Client: How does a nanobody grip a site where greasy leucine, isoleucine and phenylalanine side chains lie among charged groups that prefer water? That is the problem posed by the ribonuclease P protein component from Leptotrichiaceae.

The target sequence is: MEKLRKSKEFNRVYNKGKKLSGKYILIFEYNAKSQRLGFVASKKTGNSVYRSRAKRLLREAARLNIDLFRLDKEYVLVAKSIFKDKMKEIKYQDIEQDLKNIFKRKKNI

The starting nanobody is: EVQLLESGGGEVQPGGSLRLSCAASGFIISKSLMSWYRQAPGKQREWVSHILSSGTKRYAESVKGRFTISRDNAKNTLYLQMSSLRAEDTAVYYCARLDVSTDFFRNVWGQGTLVTVKP

The predicted pose of the binder on its target:
Amino acid sequence: MEKLRKSKEFNRVYNKGKKLSGKYILIFEYNAKSQRLGFVASKKTGNSVYRSRAKRLLREAARLNIDLFRLDKEYVLVAKSIFKDKMKEIKYQDIEQDLKNIFKRKKNI
Amino acid sequence: EVQLLESGGGEVQPGGSLRLSCAASGFIISKSLMSWYRQAPGKQREWVSHILSSGTKRYAESVKGRFTISRDNAKNTLYLQMSSLRAEDTAVYYCARLDVSTDFFRNVWGQGTLVTVKP
């Protein structure tokens, strides 16, 4: 039952959220009363093994850099289709740096 | 049920020290990302410090060198040692656990403890 309700929780951020785009990561953010982070890898990122690895990389980068995320927003981090073509080449550090770059550009605006 | 109970707040003179405690129940603190946040009147709640399950510690630039985060795994308790306190450190301090056990990351919060640095 808990898993069925999670798709509804993403709809607001997807449909109404602001998009912030990096090389590997697309971030949707939406104003909220409390922080929450969701992670998505669609079939565009590859098979289930590829999708699981992509989600794990996003989760770890966000976890180790949780201080970059505002408390008054909800976020959905989406693995971009570049993962399908470059899965062997993508390392954690690439994802972490991409995440940091996205937030650095936002801060400068 | 996950619960976080902060204590140790109070009034202190500038340059003084306080030690905040956060007693945790319903989970193992050493297996979690634990944080301190604070909220001054009229301001947004801001990150102060966190400690990873590995023991790696990070600090906001505004408190680096003055505050030390630590934990006692046997007591399942998180600490924030604050020294060289300034007026701008006046805030309600919150303990937080980052819940990563589901598909969503979210914070679980304590009730907060007030720290007042008198001018």
């Amino acid at each position: 039952m808990e898993k069925l309700r999670k798709s509804k929780e993403f709809n607001r951020v997807y449909n109404k959220g602001k998009k912030l785009s990096g090389k590997y990561i697309l971030i949707f953010e939406y104003n909220a009363k409390s922080q929450r982070l969701g992670f998505v890898a669609s079939k565009k990122t590859g098979n289930s093994v590829y999708r699981s690895r992509a989600k794990r990389l996003l989760r770890e980068a966000a976890r180790l850099n949780i201080d970059l995320f505002r408390l008054d927003k909800e976020y959905v981090l989406v693995a971009k289709s570049i993962f399908k073509d470059k899965m062997k080449e993508i390392k954690y550090q690439d994802i972490e740096q991409d995440l940091k770059n996205i937030f650095k550009r936002k801060k400068n605006i | 049920e996950v619960q976080l109970l902060e204590s140790g707040g109070g009034e202190v003179q500038p340059g003084g020290s306080l030690r905040l405690s956060c007693a945790a129940s319903g989970f193992i603190i050493s297996k979690s990302l634990m944080s301190w946040y604070r909220q001054a009147p009229g301001k947004q709640r801001e990150w102060v410090s966190h400690i990873l399950s590995s023991g790696t510690k990070r600090y906001a630039e505004s408190v680096k060198g003055r505050f030390t985060i630590s934990r006692d795994n046997a007591k399942n308790t998180l600490y924030l040692q604050m020294s060289s306190l300034r007026a701008e450190d006046t805030a309600v301090y919150y303990c937080a656990r980052l819940d990563v056990s589901t598909d969503f990351f979210r914070n679980v919060w304590g009730q907060g403890t007030l720290v007042t640095v008198k001018p």

Consultant: All structures and outcomes here are computed predictions, with no binding measured. Numbering runs sequentially along each chain, without an antibody scheme, and substitutions are always in the binder.

Client: In CDR1, L33 rests against target R63 and I66; in CDR3, N107 hydrogen-bonds to target Q35. Is L33D+N107E a predicted downgrade from the start?

Consultant: Yes, a large one. The candidate cannot be reliably placed on the target. Burying new carboxylates may be costly, but either substitution could be responsible.

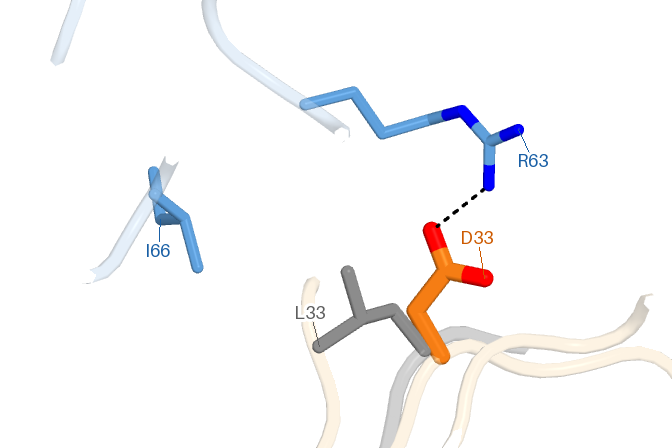
L33D beside target R63 and I66, with the old side chain gray, the new one orange and target residues blue. Dashes in these pictures mark polar contacts in a single prediction; some don't hold up in repeat predictions, and the text doesn't count them.

Client: In CDR2, R58 salt-bridges target D67 and hydrogen-bonds to the target's L64 backbone. True or false: R58K is predicted to favor binding.

Consultant: True, and it becomes the running best. Lysine gives up the backbone bond but keeps the salt bridge and packs against D67, while binder L98 gains contact with target R63. The slimmer cation may fit more easily.

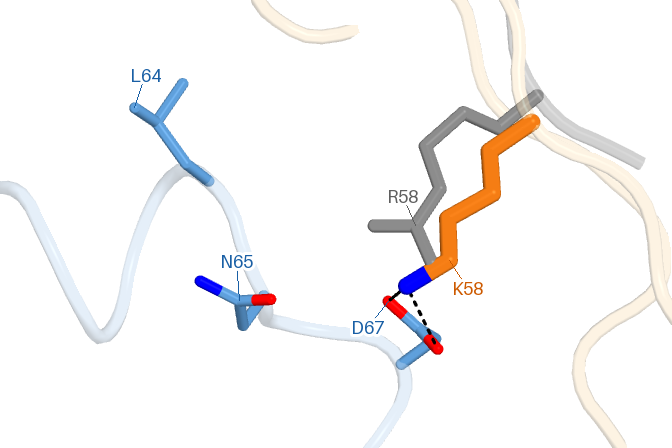
R58K with target L64, N65 and D67.

Client: In CDR3, T102's backbone bonds to target R59, and F104 lies against target K6, R36, L37 and G38. Any predicted binding penalty from T102D+F104G?

Consultant: Yes, a heavy one. Aspartate finds no stable partner, glycine only grazes L37, and binder V100 loses its backbone bond to R59. The loop seems to loosen, though neither substitution is isolated.

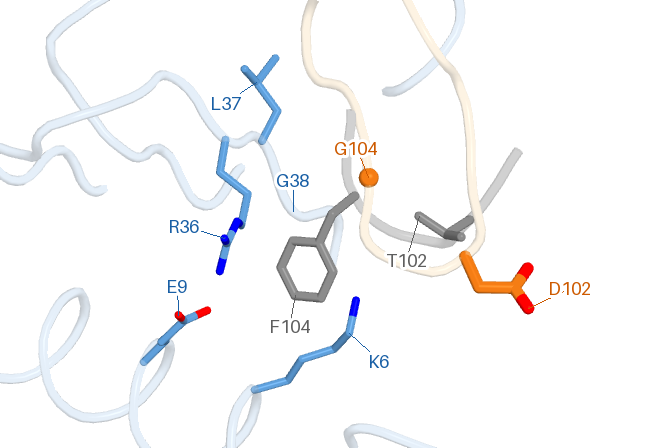
T102D+F104G with target K6, R36, L37 and G38.

Client: H50, in CDR2, only brushes target L64, I66 and D67. Should we expect H50W+F104N, which also replaces that phenylalanine, to be a downgrade?

Consultant: Yes, a downgrade. Tryptophan meets L64 and hydrogen-bonds to D67, and asparagine contacts target F10 and R36. However, binder Q44, L98 and V100 lose interactions, which may outweigh those gains.

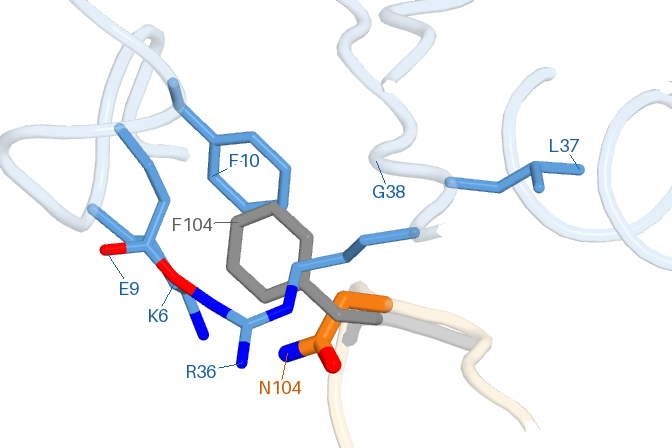
F104N with target K6, F10, R36 and L37.

Client: L52, in CDR2, touches target L64. CDR3's F105 pairs backbones with target L37 and nestles among target L37, F39, R59, A62 and R63. True or false: L52T+T102P+F104G+F105L is expected to favor binding.

Consultant: False; predicted binding is about unchanged. The first three new residues make only glancing contact, but L105 keeps the backbone bond and the same neighbors. Leucine apparently fills that pocket adequately in this combination.

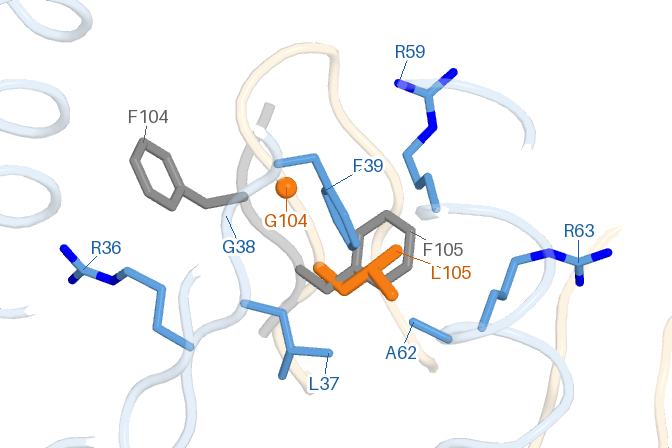
F104G+F105L with target L37, F39, R59, A62 and R63.

Client: V100, in CDR3, leans on target R63 and bonds through its backbone to target R59. Any computed penalty from V100E+F104S?

Consultant: None, and no bonus either. E100 salt-bridges R63, while binder D103 gains a backbone bond to target F39 and a salt bridge to target K55. Serine surrenders most of the ring's packing, so gains and losses may cancel.

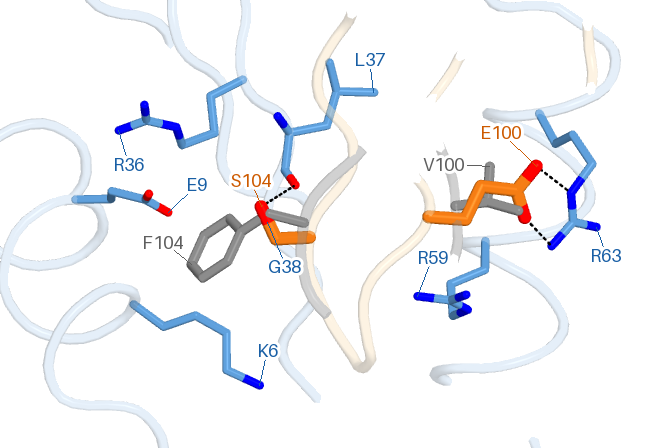
V100E+F104S with target R36, L37, R59 and R63.

Client: D103 sits near a like charge, target E2. Is T102S+D103P+F104L+F105S, rewriting that whole stretch of CDR3, a predicted downgrade?

Consultant: Yes, a severe one, with no dependable binding arrangement. Losing the pocket-filling ring is a plausible cause, although proline could also distort the loop.

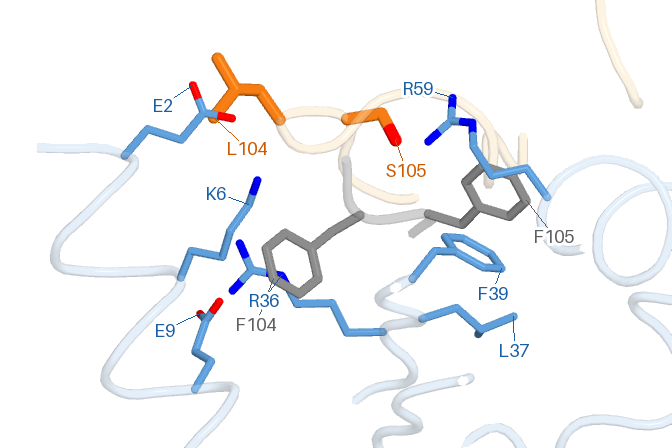
F104L+F105S overlaid on the earlier design's pose, with target R36, L37, F39 and R59.

Client: Take L52, on target L64, and F105, in its pocket. True or false: L52V+F105S is modelled as favoring binding.

Consultant: False; it is predicted to disfavor binding strongly. Valine still reaches L64, but the binder shifts, and serine merely skims target Q35 and R36. That suggests the ring helps hold the binder in position.

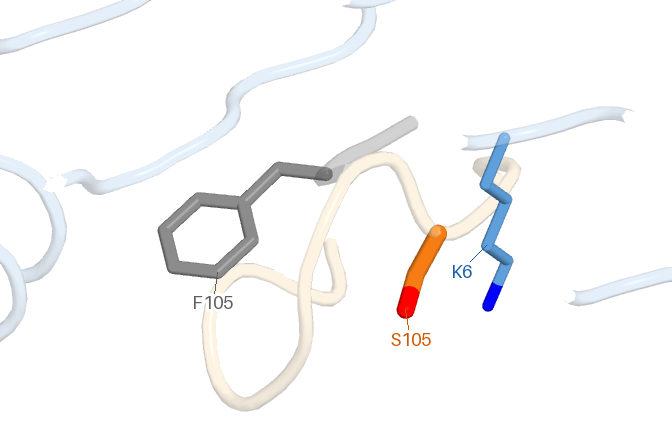
F105S with target K6, the old binder overlaid on the new pose.

Client: K58 pairs with target D67, and CDR3's R106 lies near the similarly charged target R36. Any predicted penalty from K58R+D103S+F105P+R106Q?

Consultant: Yes, a large one, and no convincing complex emerges. Any relief from removing like charges at 103 and 106 seems overwhelmed, perhaps by proline at 105.

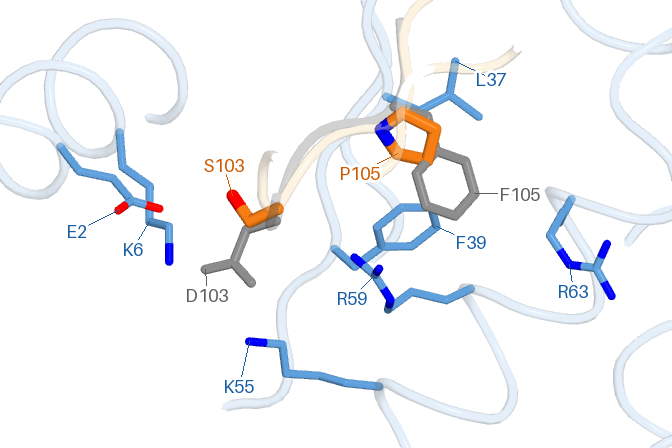
D103S+F105P overlaid on the earlier design's pose, with target E2, L37, F39 and R63.

Client: In the running best, V100 contacts target R59 and R63, while N107 hardly reaches target Q35 and L71. Should V100E+N107F count as a predicted downgrade?

Consultant: No, an upgrade, and both join R58K in the running best. E100 keeps valine's contacts and adds a salt bridge to R63. F107 settles against target Q35, I66 and L71. Charge pairing and hydrophobic burial could both contribute.

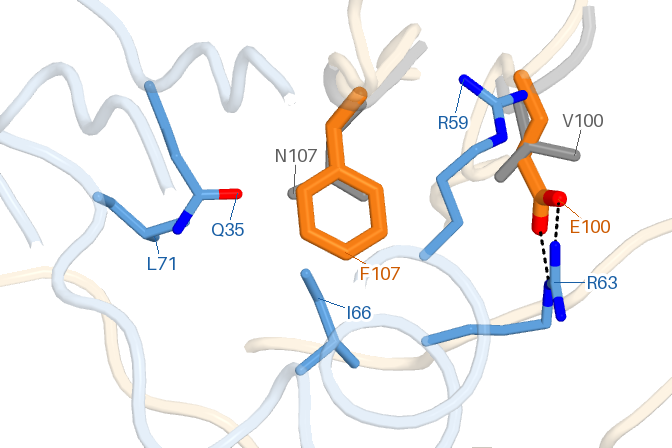
V100E+N107F with target Q35, R59, R63, I66 and L71.

Client: F105 still occupies its pocket. True or false: F105P alone is expected to favor binding.

Consultant: False; predicted binding falls sharply. Proline retains the backbone bond to target L37 and packing on the target's strand, but loses the target's helical residues R59, A62 and R63. Position 105 probably needs to span strand and helix.

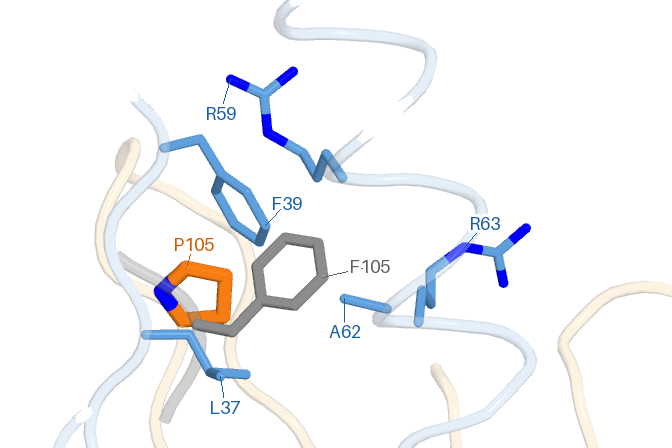
F105P with target L37, F39, R59, A62 and R63.

Client: Its neighbor F104 now touches target L4, F10 and R36. Any modelled penalty from F104A?

Consultant: None, and no bonus, so the running best stands. Alanine still contacts F10 and R36. This ring appears dispensable despite its several partners.

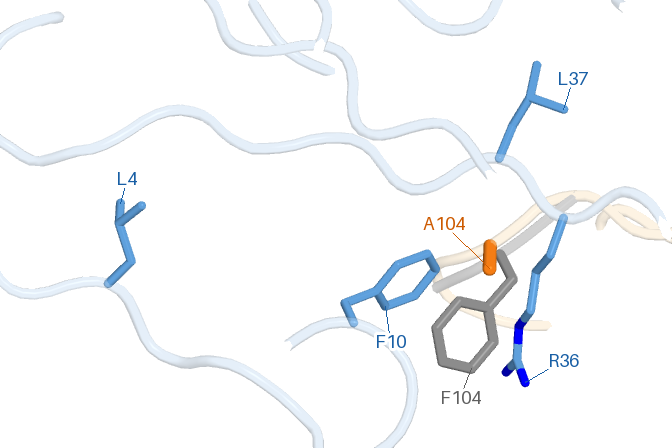
F104A with target L4, F10, R36 and L37.

Client: Is F104G+F105L, removing both rings from those contacts, a predicted downgrade?

Consultant: Yes, a downgrade. Glycine makes little contact, leucine misses target R59, and binder E100 loses its backbone bond to that arginine. The same pair is tolerated alongside L52T+T102P in the earlier design, so its cost seems to depend on context.

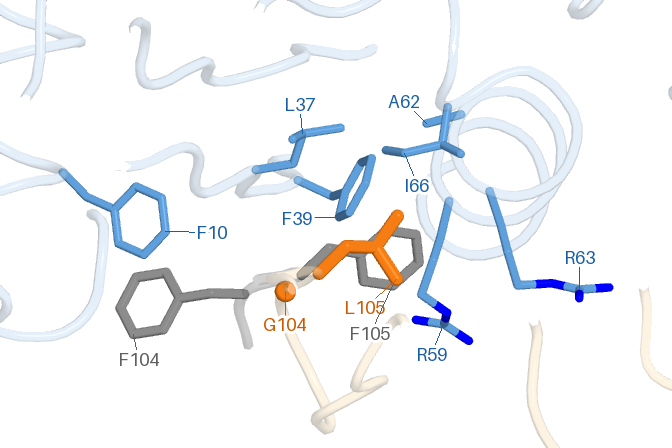
F104G+F105L with target F10, L37, F39, R59 and R63.

Client: H50 remains in marginal contact, while F107 covers target Q35, I66 and L71. True or false: H50V+F107K is predicted to favor binding.

Consultant: False; it is expected to disfavor binding. Valine has no lasting contact, and lysine hydrogen-bonds to Q35 without covering I66 or L71. Exposing that greasy patch is a likely cost, though H50V may contribute.

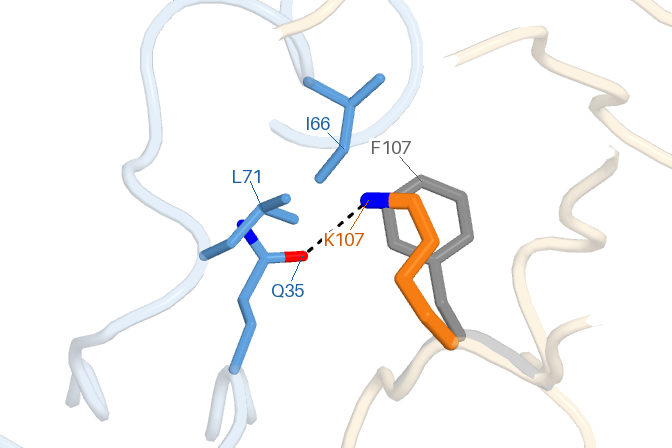
F107K with target Q35, I66 and L71.

Client: L52 still rests on target L64. Any predicted penalty from L52N?

Consultant: None, but no bonus, so it is not kept. Asparagine also packs against L64, suggesting that this position does not require a hydrophobic side chain.

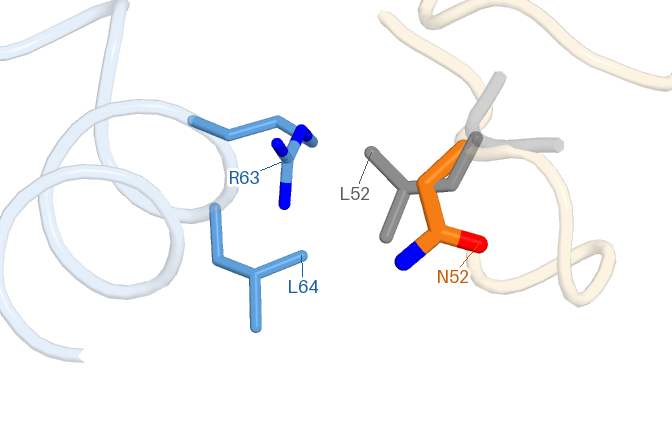
L52N with target R63 and L64.

Client: Returning to F105, between the target's strand and helix, is F105S alone a computed downgrade?

Consultant: Yes, a downgrade. Serine preserves the backbone bond to target L37 but none of the packing, so that bond alone seems insufficient. The loss is milder than with L52V+F105S, possibly because binder E100 and F107 now lend support.

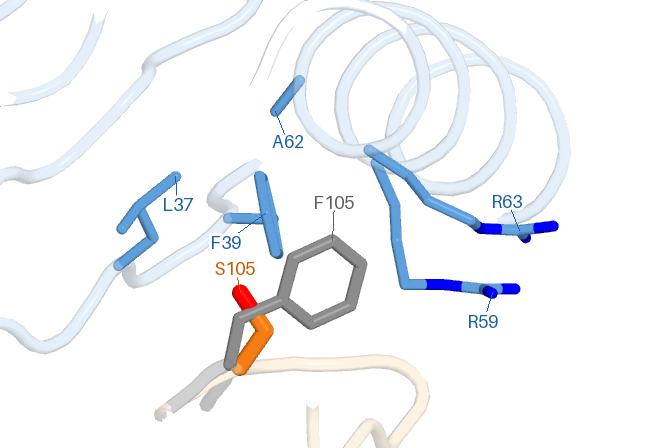
F105S with target L37, F39, R59, A62 and R63.

Client: L33 contacts target R63 and I66, D103 touches target L4, R106 grazes target Q35 and R36, and F107 covers its greasy patch. True or false: L33V+D103T+R106K+F107D is expected to favor binding.

Consultant: False; the prediction is far worse, with no trustworthy placement. Aspartate facing target I66 and L71 is a reasonable suspect, but the substitutions cannot be separated.

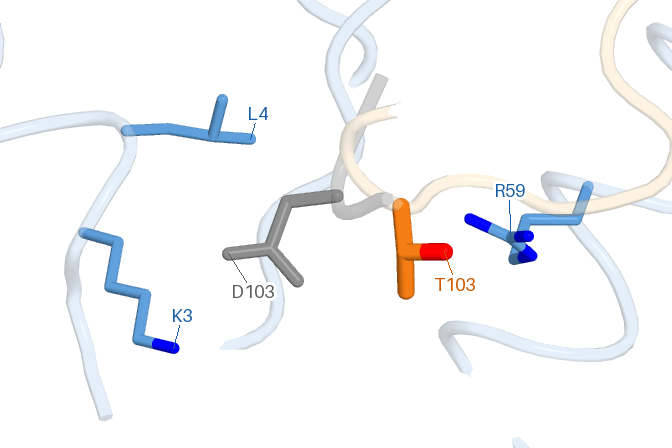
D103T overlaid on the earlier design's pose, with target K3, L4 and R59.

Client: L33 and L52 lie against the target's helix, T102 barely reaches target R59, and F104 contacts target L4, F10 and R36. Any predicted penalty from L33F+L52T+T102P+F104A?

Consultant: None; it's a bonus, and all four enter the running best. F33 packs against target R63 and I66, while T52 and A104 touch the target only lightly. P102's backbone accepts a hydrogen bond from R59, which binder E100 releases, and binder D103 pairs backbones with target F39. A larger ring at 33 and a stiffer loop may help, but no single substitution earns the credit.

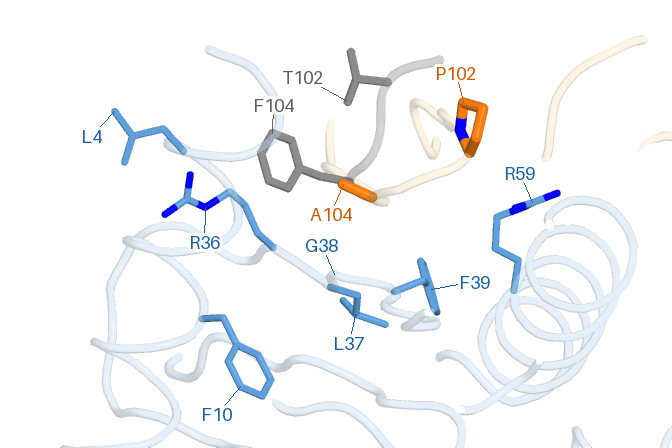
T102P+F104A with target L37, G38, F39 and R59.

Client: With F33 on target R63 and I66, and F105 in its pocket, is F33D+F105Y a predicted downgrade?

Consultant: Yes, a large one. D33 salt-bridges R63 but leaves I66, and binder E100 loses its own bridge to R63. Tyrosine hydrogen-bonds to the target's R59 backbone but no longer packs against target A62. The new acid may simply displace an existing partner, and the hydroxyl may suit the pocket poorly.

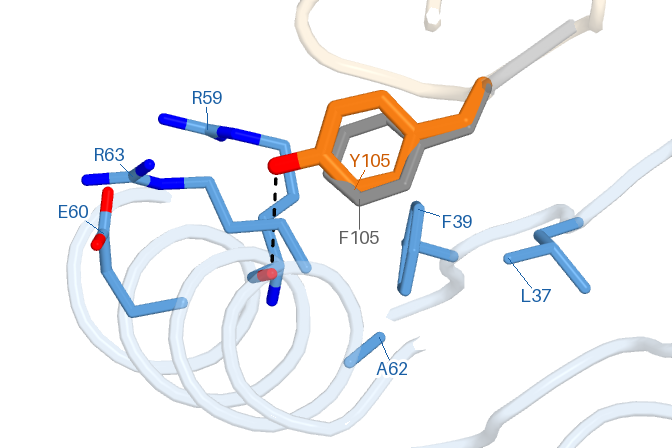
F105Y with target L37, F39, R59, A62 and R63.

Client: Which candidate is best overall?

Consultant: The one carrying L33F+L52T+R58K+V100E+T102P+F104A+N107F. It is predicted to bind far better than the start, with a confidently modelled interface.

Its sequence is: EVQLLESGGGEVQPGGSLRLSCAASGFIISKSFMSWYRQAPGKQREWVSHITSSGTKKYAESVKGRFTISRDNAKNTLYLQMSSLRAEDTAVYYCARLDESPDAFRFVWGQGTLVTVKP

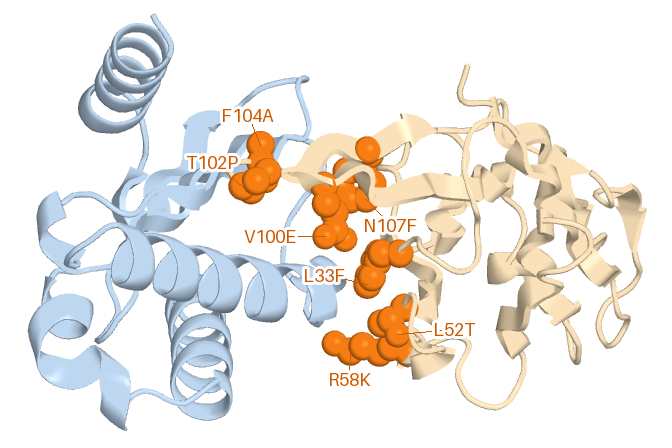
The whole final complex, with the target pale blue, the binder pale orange and side chains that differ from the start as orange spheres.

Client: So what does this target want from a binder?

Consultant: The predictions favor a large hydrophobic anchor at 105, preferably phenylalanine, spanning the target's strand at L37 and F39 and its helix at R59, A62 and R63. They also favor nonpolar cover for target I66 and L71, supplied by phenylalanines at 33 and 107, with binder framework residues Y37, R45 and W109 around L71.

Beside those patches, the favored design matches charges: binder K58 with target D67, E100 with target R63, and D103 with target K55. Its CDR3 backbone bonds to target L37, F39 and R59. Only the gain from lysine at 58 is isolated; the others come in combinations.

Position 52 tolerates a polar residue, and 104 tolerates alanine. The predictions argue against serine or proline at 105 and, less directly, against aspartate at 33 or a charge of either sign at 107.